The target was a DUF2963 domain-containing protein from Phytoplasma, possibly a single domain of it.

Target sequence: MKTIIEKFINNGRKKFIGEYDKETETAIKQIHYQPDGTSIKCVYEYDKNNKKPFKKTYYRSDEKILKSVYEYDKATGKLVKYTYYQFDGKTINFVTEYNKNTGNKVKKTHYQSDGKTIRKITEY

The site lay mainly along the strands and loops near the target's N-terminus, and the starting design was an 89-residue minibinder.

Starting binder sequence: QKSKNYLIILLTLKDVLKNSSKEDKEKFREIIKLYKSDKPIDAKTLNELIEKLEKAYGMKFMRDESGEVLIPIEKMKALKKIAKKKGLI

Modelled complex:
């Protein structure tokens, strides 16, 4: 069973709106707002088992334009993938991949302006 | 832009505190002063006053790990109904 929760910052503007599991009182999804209380800053999606985010999505301010996505391993809770987008919010700029056990960088792939042609790969 | 739901919380809290101690009324007046001037409000003080709201209306809200109050939307709807019945909105 799910419930919606609103959280406010101390001046009465929205900090986030969250979807929570009603029985466990744990977060499922949160939409976080910029200080204006209306523009979306980021979205967190939570793993039910470890109660930690498995995905964080950030937007460029004021336009709902995708900026970056963080993805985490559900078992270890460590960052495994970071995707950074160009200013159009659709075309990938680069992707960084991490070892789920150590948290160390494994590979960073930079793309050309088309977001499909590889410009450079760095392996670690 | 400040939230209407936050204002409903403040209005119902004002009503609950009208017969409270002088200390609680003074805390609430300071919260309103800061709210109107768009300045930081002490979350611990507000949460303590909200506990009195919970007791007065027989409600239980959630708390996050830092102890800050989280109000489910269904309980927010209940507060709005109470506010309307009492003429606060």
């Amino acid at each position: 069973m799910k419930t919606i929760i609103e959280k406010f910052i101390n001046n009465g503007r929205k900090k986030f709106i969250g979807e929570y599991d009603k029985e466990t009182e744990t977060a499922i999804k949160q939409i976080h707002y910029q200080p204006d209380g209306t523009s979306i800053k980021c979205v967190y999606e939570y793993d039910k088992n470890n109660k930690k985010p498995f995905k964080k999505t950030y937007y460029r301010s004021d336009e709902k334009i995708l900026k970056s996505v963080y993805e985490y391993d559900k078992a270890t809770g460590k960052l495994v993938k970071y995707t950074y987008y160009q200013f159009d919010g659709k075309t990938i700029n680069f992707v960084t991949e991490y070892n789920k056990n150590t948290g160390n960088k494994v590979k960073k792939t930079h793309y050309q302006s088309d977001g499909k042609t590889i410009r450079k790969i760095t392996e670690y | 832009q400040k939230s209407k739901n936050y204002l409903i919380i403040l209005l119902t809290l004002k009503d609950v505190l009208k017969n409270s101690s002088k200390e609680d009324k003074e805390k609430f007046r300071e919260i309103i002063k800061l709210y109107k001037s768009d300045k930081p409000i002490d979350a611990k003080t507000l949460n303590e006053l909200i506990e009195k709201l919970e007791k007065a209306y027989g409600m239980k809200f959630m708390r996050d790990e830092s102890g800050e109050v989280l109000i489910p939307i269904e309980k927010m709807k209940a507060l709005k109904k109470i506010a309307k019945k009492k003429g606060l909105i």

One binder strand ran beside target residues I4 to K7, while helices and loops met the target loop from N10 to R13. All structures and outcomes here were computational predictions, untested by experiment. Each step began from the current lead, the best design up to that point, and substitutions always refer to the binder.

## Step 1: Position 64

D64->W replaced a strand aspartate that only grazed target K7. The variant was predicted to bind less tightly than the current lead, which stayed. It could not be placed reliably on the target, and so marginal a contact did little to explain the loss.

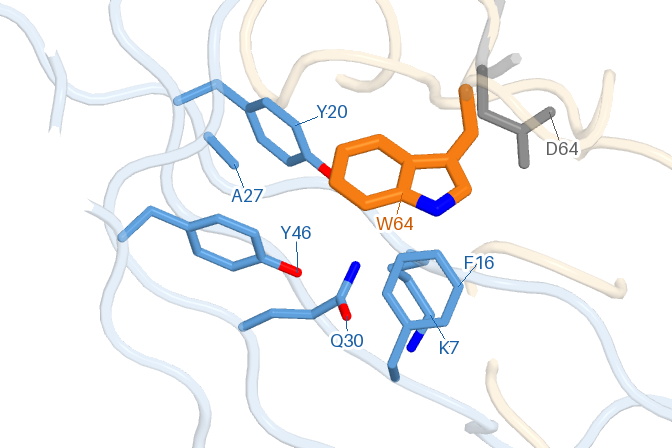
D64->W near target K7, F16 and Y20, with the old side chain gray, the new one orange and target residues blue. Only one of the repeated predictions is pictured each time, with dashes for its possible hydrogen bonds; only those that persist from model to model count as bonds in the text.

## Step 2: Positions 68, 70 and 71

E68->N, L70->F and I71->M came together. Binder E68 had formed a salt bridge with target K7, L70 had rested against target I5, K7 and Y20, and I71 had skimmed the target strand. The takeaway was a sharp deterioration in predicted binding, with no dependable pose. Lost charge pairing or crowding by phenylalanine could have contributed.

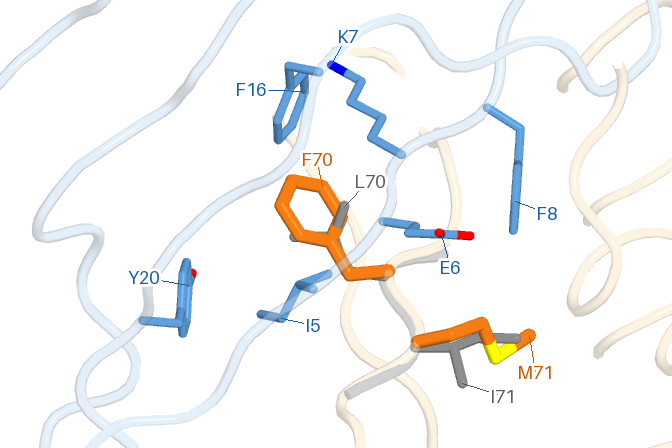
L70->F and I71->M beside target I5, K7 and Y20.

## Step 3: Positions 41 and 74

I41->E changed a loop residue touching target N10. E74->Y changed a helix residue that hydrogen-bonded to target T3 and paired with K22. In this binder, the pair greatly reduced predicted binding and left the pose uncertain. Tyrosine cannot keep a salt bridge, though either substitution might have been responsible.

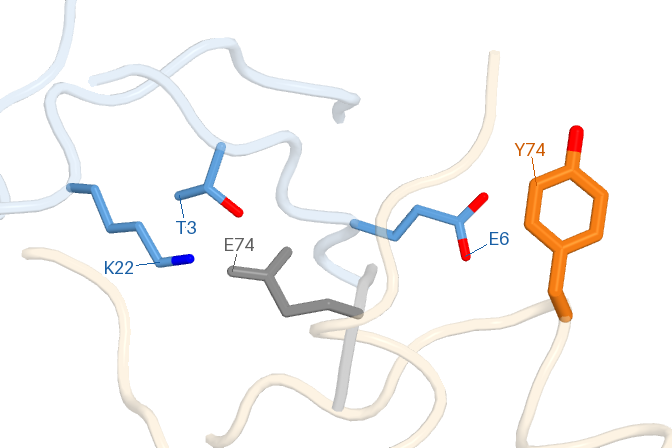
E74->Y overlaid on the earlier design's pose, with target T3, E6 and K22.

## Step 4: Position 70

L70->D altered only the strand leucine lying against target I5, K7 and Y20. The prediction: a much worse binder, with no settled placement. Short, charged aspartate probably could not reproduce leucine's fit against this largely nonpolar patch, even with a lysine nearby.

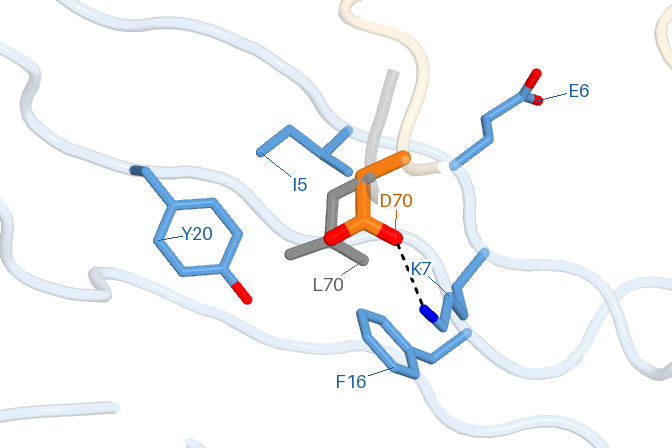
L70->D facing target I5, K7 and Y20.

## Step 5: Positions 41, 68 and 74

I41->F, E68->I and E74->D changed the residues meeting target N10, K7 and T3/K22, respectively. The binder bearing them was predicted to stick less well than the current lead. Its pose was unresolved, but removing one salt-bridging glutamate and shortening the other may have weakened the pairing with both target lysines.

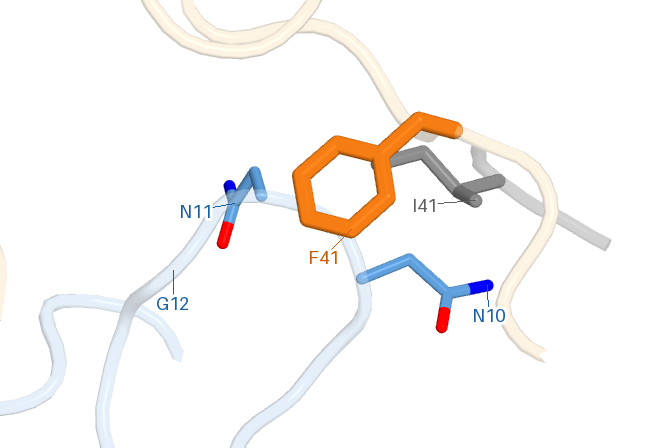
I41->F beside target N10, N11 and G12.

## Step 6: Positions 41 and 64

I41->V trimmed the residue touching target N10, and D64->W again replaced the aspartate near target K7. This form was predicted to grip less tightly and had no trustworthy pose. Tryptophan alone had fared similarly, so little could be learned about valine.

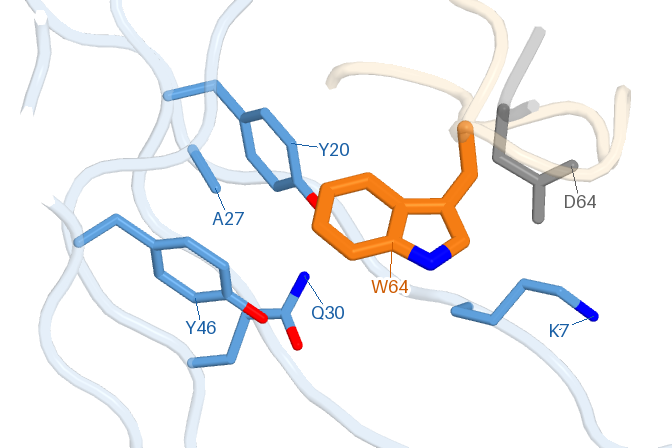
D64->W with target K7, Y20 and Q30.

## Step 7: Positions 51, 62 and 69

E51->S, M62->F and V69->A were combined. Helix residue E51 had no lasting target contact, strand residue M62 lay against target I5, Y20 and E25, and V69 made a backbone hydrogen bond to target K7. The variant was predicted to bind far more tightly and became the current lead.

F62 kept methionine's partners and also reached target T3, A69 preserved the backbone bond, and S51 stayed clear of the target. A broad, rigid ring plausibly covered the patch better than flexible methionine, although no substitution was tested alone.

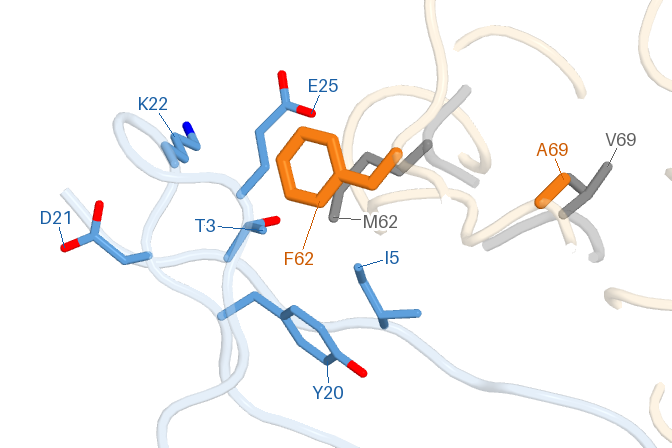
M62->F and V69->A with target T3, I5, Y20 and E25.

## Step 8: Position 72

P72->H replaced a loop proline resting on target T3. The takeaway was that predicted binding deteriorated steeply, and no clear pose emerged. Proline restricts the backbone, so it may have held neighboring binder I73 in place for hydrogen bonding with target I4.

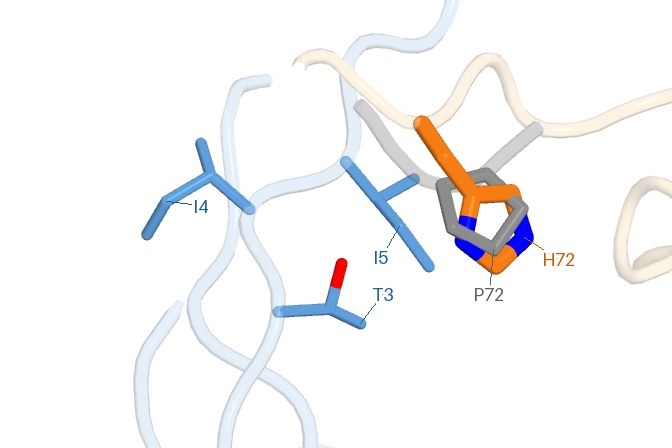
P72->H beside target T3, I4 and I5.

## Step 9: Positions 3, 6 and 35

S3->N, Y6->L and Y35->E changed residues around the target loop. Binder S3 and Y6 had both contacted target F8 and G12, and Y35 had leaned on target N11. In this binder, the trio cut predicted binding heavily, leaving its placement in doubt. Losing two aromatic rings may have removed much of the surface cradling that loop.

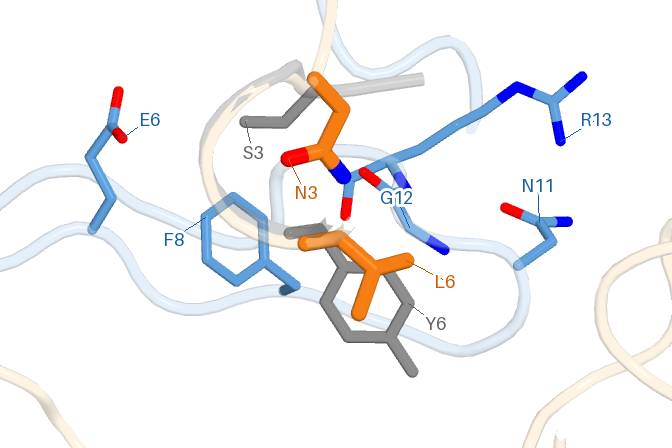
Y6->L and S3->N overlaid on the earlier design's pose, with target F8, N11 and G12.

## Step 10: Positions 6, 45 and 62

Y6->L, T45->I and F62->Y came next. Binder Y6 had touched target F8 and G12, T45 had no persistent partner, and F62 covered target T3, I5, Y20 and E25. The modelled result: a far worse binder.

L6 met target N10 instead, while Y62 kept the same partners and I45 gained none. Binder Y35, D38 and A69 also lost interactions with target N11, R13 and K7, respectively. Y6->L, shared with the previous step, was a reasonable suspect but was never isolated.

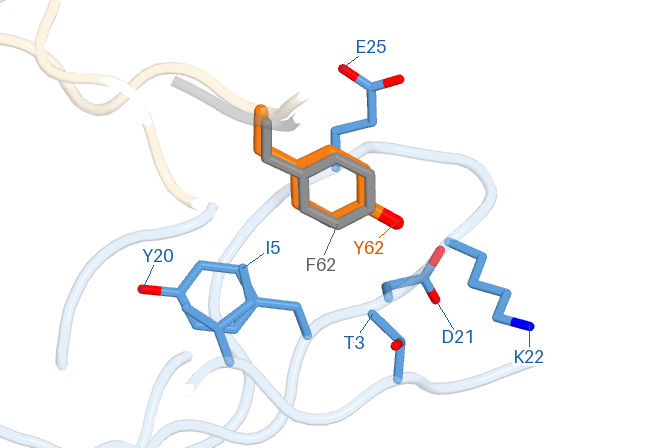
F62->Y against target T3, I5, Y20 and E25.

## Step 11: Positions 40 and 46

P40->N replaced a loop proline that brushed target N10, and L46->E replaced a helix leucine with no regular target contact. The binder bearing both was predicted to stick better and became the current lead.

N40 lightly touched target I9, N10 and N11, and E46 just reached N10, while binder E68 lost its packing against target K7. Polar side chains may have suited the asparagine-rich loop, but these faint contacts did not fully explain the gain.

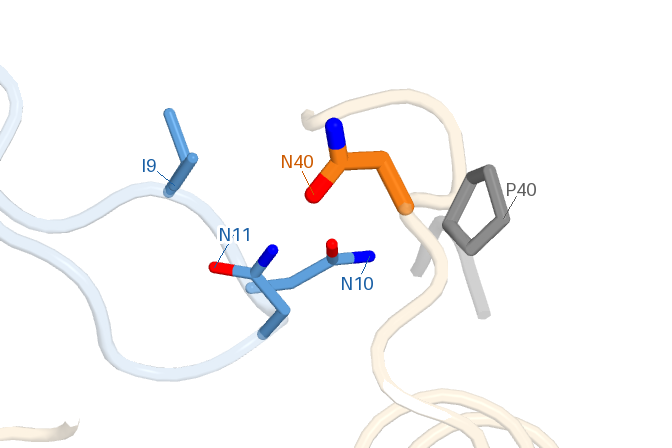
P40->N near target I9, N10 and N11.

## Step 12: Positions 41 and 70

I41->W enlarged a residue now only skimming target N10, and L70->I reshaped the one against target I5 and Y20. This form was predicted to grip far less tightly, with no reliable pose. Tryptophan's bulk or isoleucine's branching close to the backbone could each have disturbed the fit.

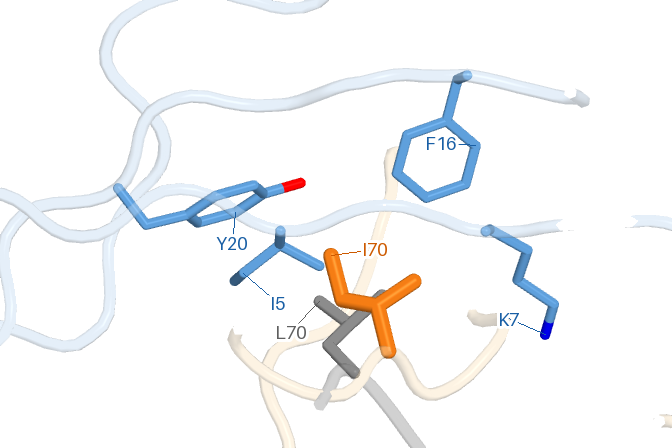
L70->I facing target I5, K7 and Y20.

## Step 13: Position 43

A43->S added a hydroxyl to a loop residue that had no consistent target contact. The variant was predicted to bind more tightly and became the current lead.

S43 formed a backbone hydrogen bond to target N10, and binder I41 and E46 now hydrogen-bonded to N10 too. Binder Q1 lost its backbone bond to target D36. The small polar side chain may have helped settle the binder loop around N10, outweighing that loss.

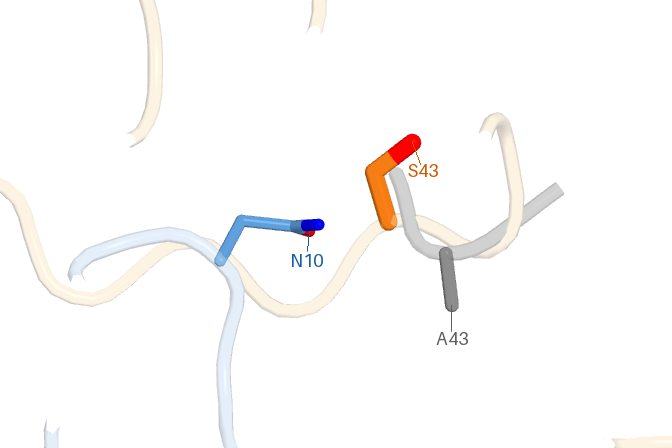
A43->S beside target N10.

## Step 14: Positions 34, 42 and 71

L34->S, D42->L and I71->V were made together. Binder L34 had rested on target N10, D42 had touched target I9 and paired with K15, and I71 had only brushed the target strand. The takeaway was a large drop in expected binding, with the pose undetermined. Losing the salt bridge or leucine's support of N10 could have accounted for it.

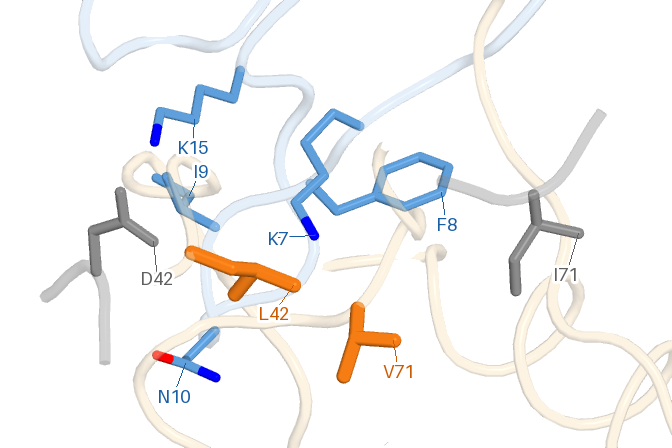
D42->L and I71->V overlaid on the earlier design's pose, with target I9, N10 and K15.

## Step 15: Position 46

E46->Y replaced the glutamate hydrogen-bonded to target N10. In this binder, it left predicted binding essentially unaltered, and the current lead stayed.

Y46 only grazed target K7 and N10. Binder I41 lost its bond to N10, but D42 gained one to that residue's backbone and L70 touched target K7, so gains and losses may have balanced.

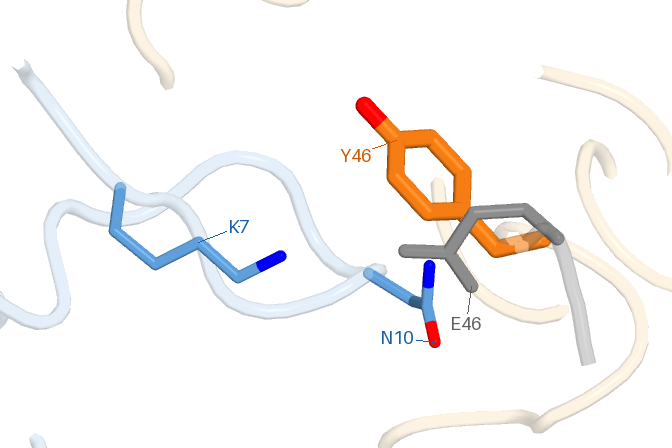
E46->Y near target K7 and N10.

## Step 16: Position 35

Y35->S shrank a helix tyrosine that lay over target N11 and G12 and shared a backbone hydrogen bond with N10. The prediction: a much worse binder, lacking a credible pose. Serine could in principle keep the backbone bond, so the missing ring was the likelier cause, consistent with the earlier variant containing Y35->E.

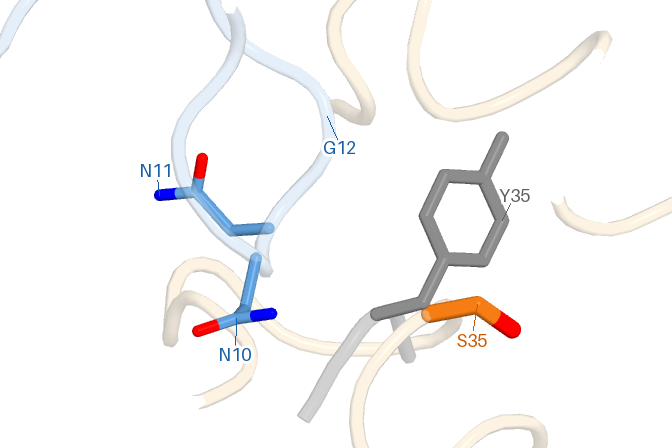
Y35->S overlaid on the earlier design's pose, with target N10, N11 and G12.

## Step 17: Positions 40 and 41

N40->M changed a residue now touching target P35, and I41->S changed one sharing a backbone bond with target N10. The binder bearing both was predicted to stick about as well as the current lead, which was kept.

M40 reached target I9 as well as P35, S41 touched N10 without the bond, and binder D38 gained a backbone bond to target N11. This loop seemed able to trade one contact for another.

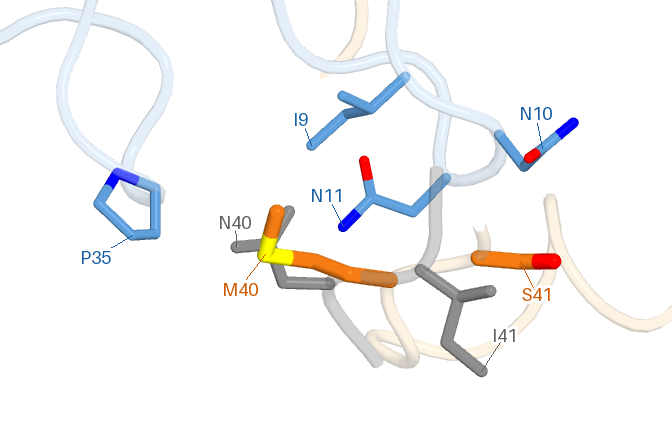
N40->M and I41->S with target I9, N10 and P35.

## Step 18: Position 70

L70->V shortened the leucine against target I5 and Y20. This form was predicted to grip far less tightly and could not be positioned with confidence. Every variant replacing L70 had fared much worse, suggesting that the patch required leucine's reach and shape as well as its nonpolar character.

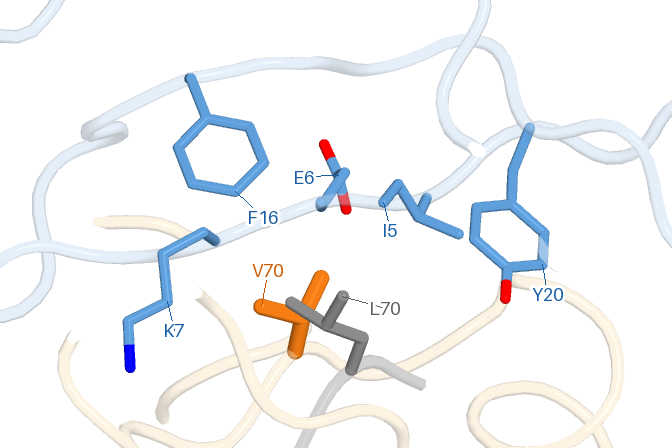
L70->V facing target I5, K7 and Y20.

## What the predictions favored

The best design came from step 13 and carried P40->N, A43->S, L46->E, E51->S, M62->F and V69->A. It was predicted to bind far better than the start, with a confidently modelled interface.

Final binder sequence: QKSKNYLIILLTLKDVLKNSSKEDKEKFREIIKLYKSDKNIDSKTENELISKLEKAYGMKFFRDESGEALIPIEKMKALKKIAKKKGLI

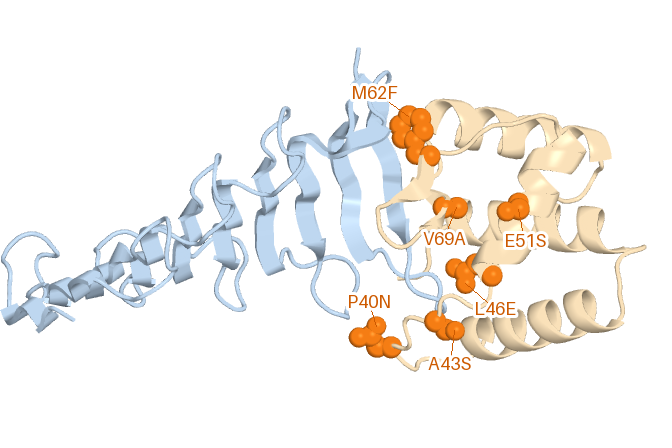
The final complex, with the target pale blue, the binder pale orange and side chains that differ from the start shown as orange spheres.

Along the target strand, the predictions favored leucine at binder position 70 against target I5 and Y20, and proline at 72 against T3. Phenylalanine at 62, nearby, belonged to the most successful combination. Backbone bonds from binder 69 and 73 secured this edge, flanked by glutamates at 68 and 74 pairing with target K7 and K22.

Around the target loop, they favored tyrosine at binder position 35, probably another at 6, and serine at 43 for hydrogen bonding to target N10. Binder aspartates at 38 and 42 complemented target R13 and K15, although no salt bridge was tested alone. Positions 40, 41 and 46 tolerated some variation.

The predictions argued against replacing binder L70 or P72, removing the ring at 35, putting tryptophan at 64, or making combinations that stripped the acidic partners from the target's lysines.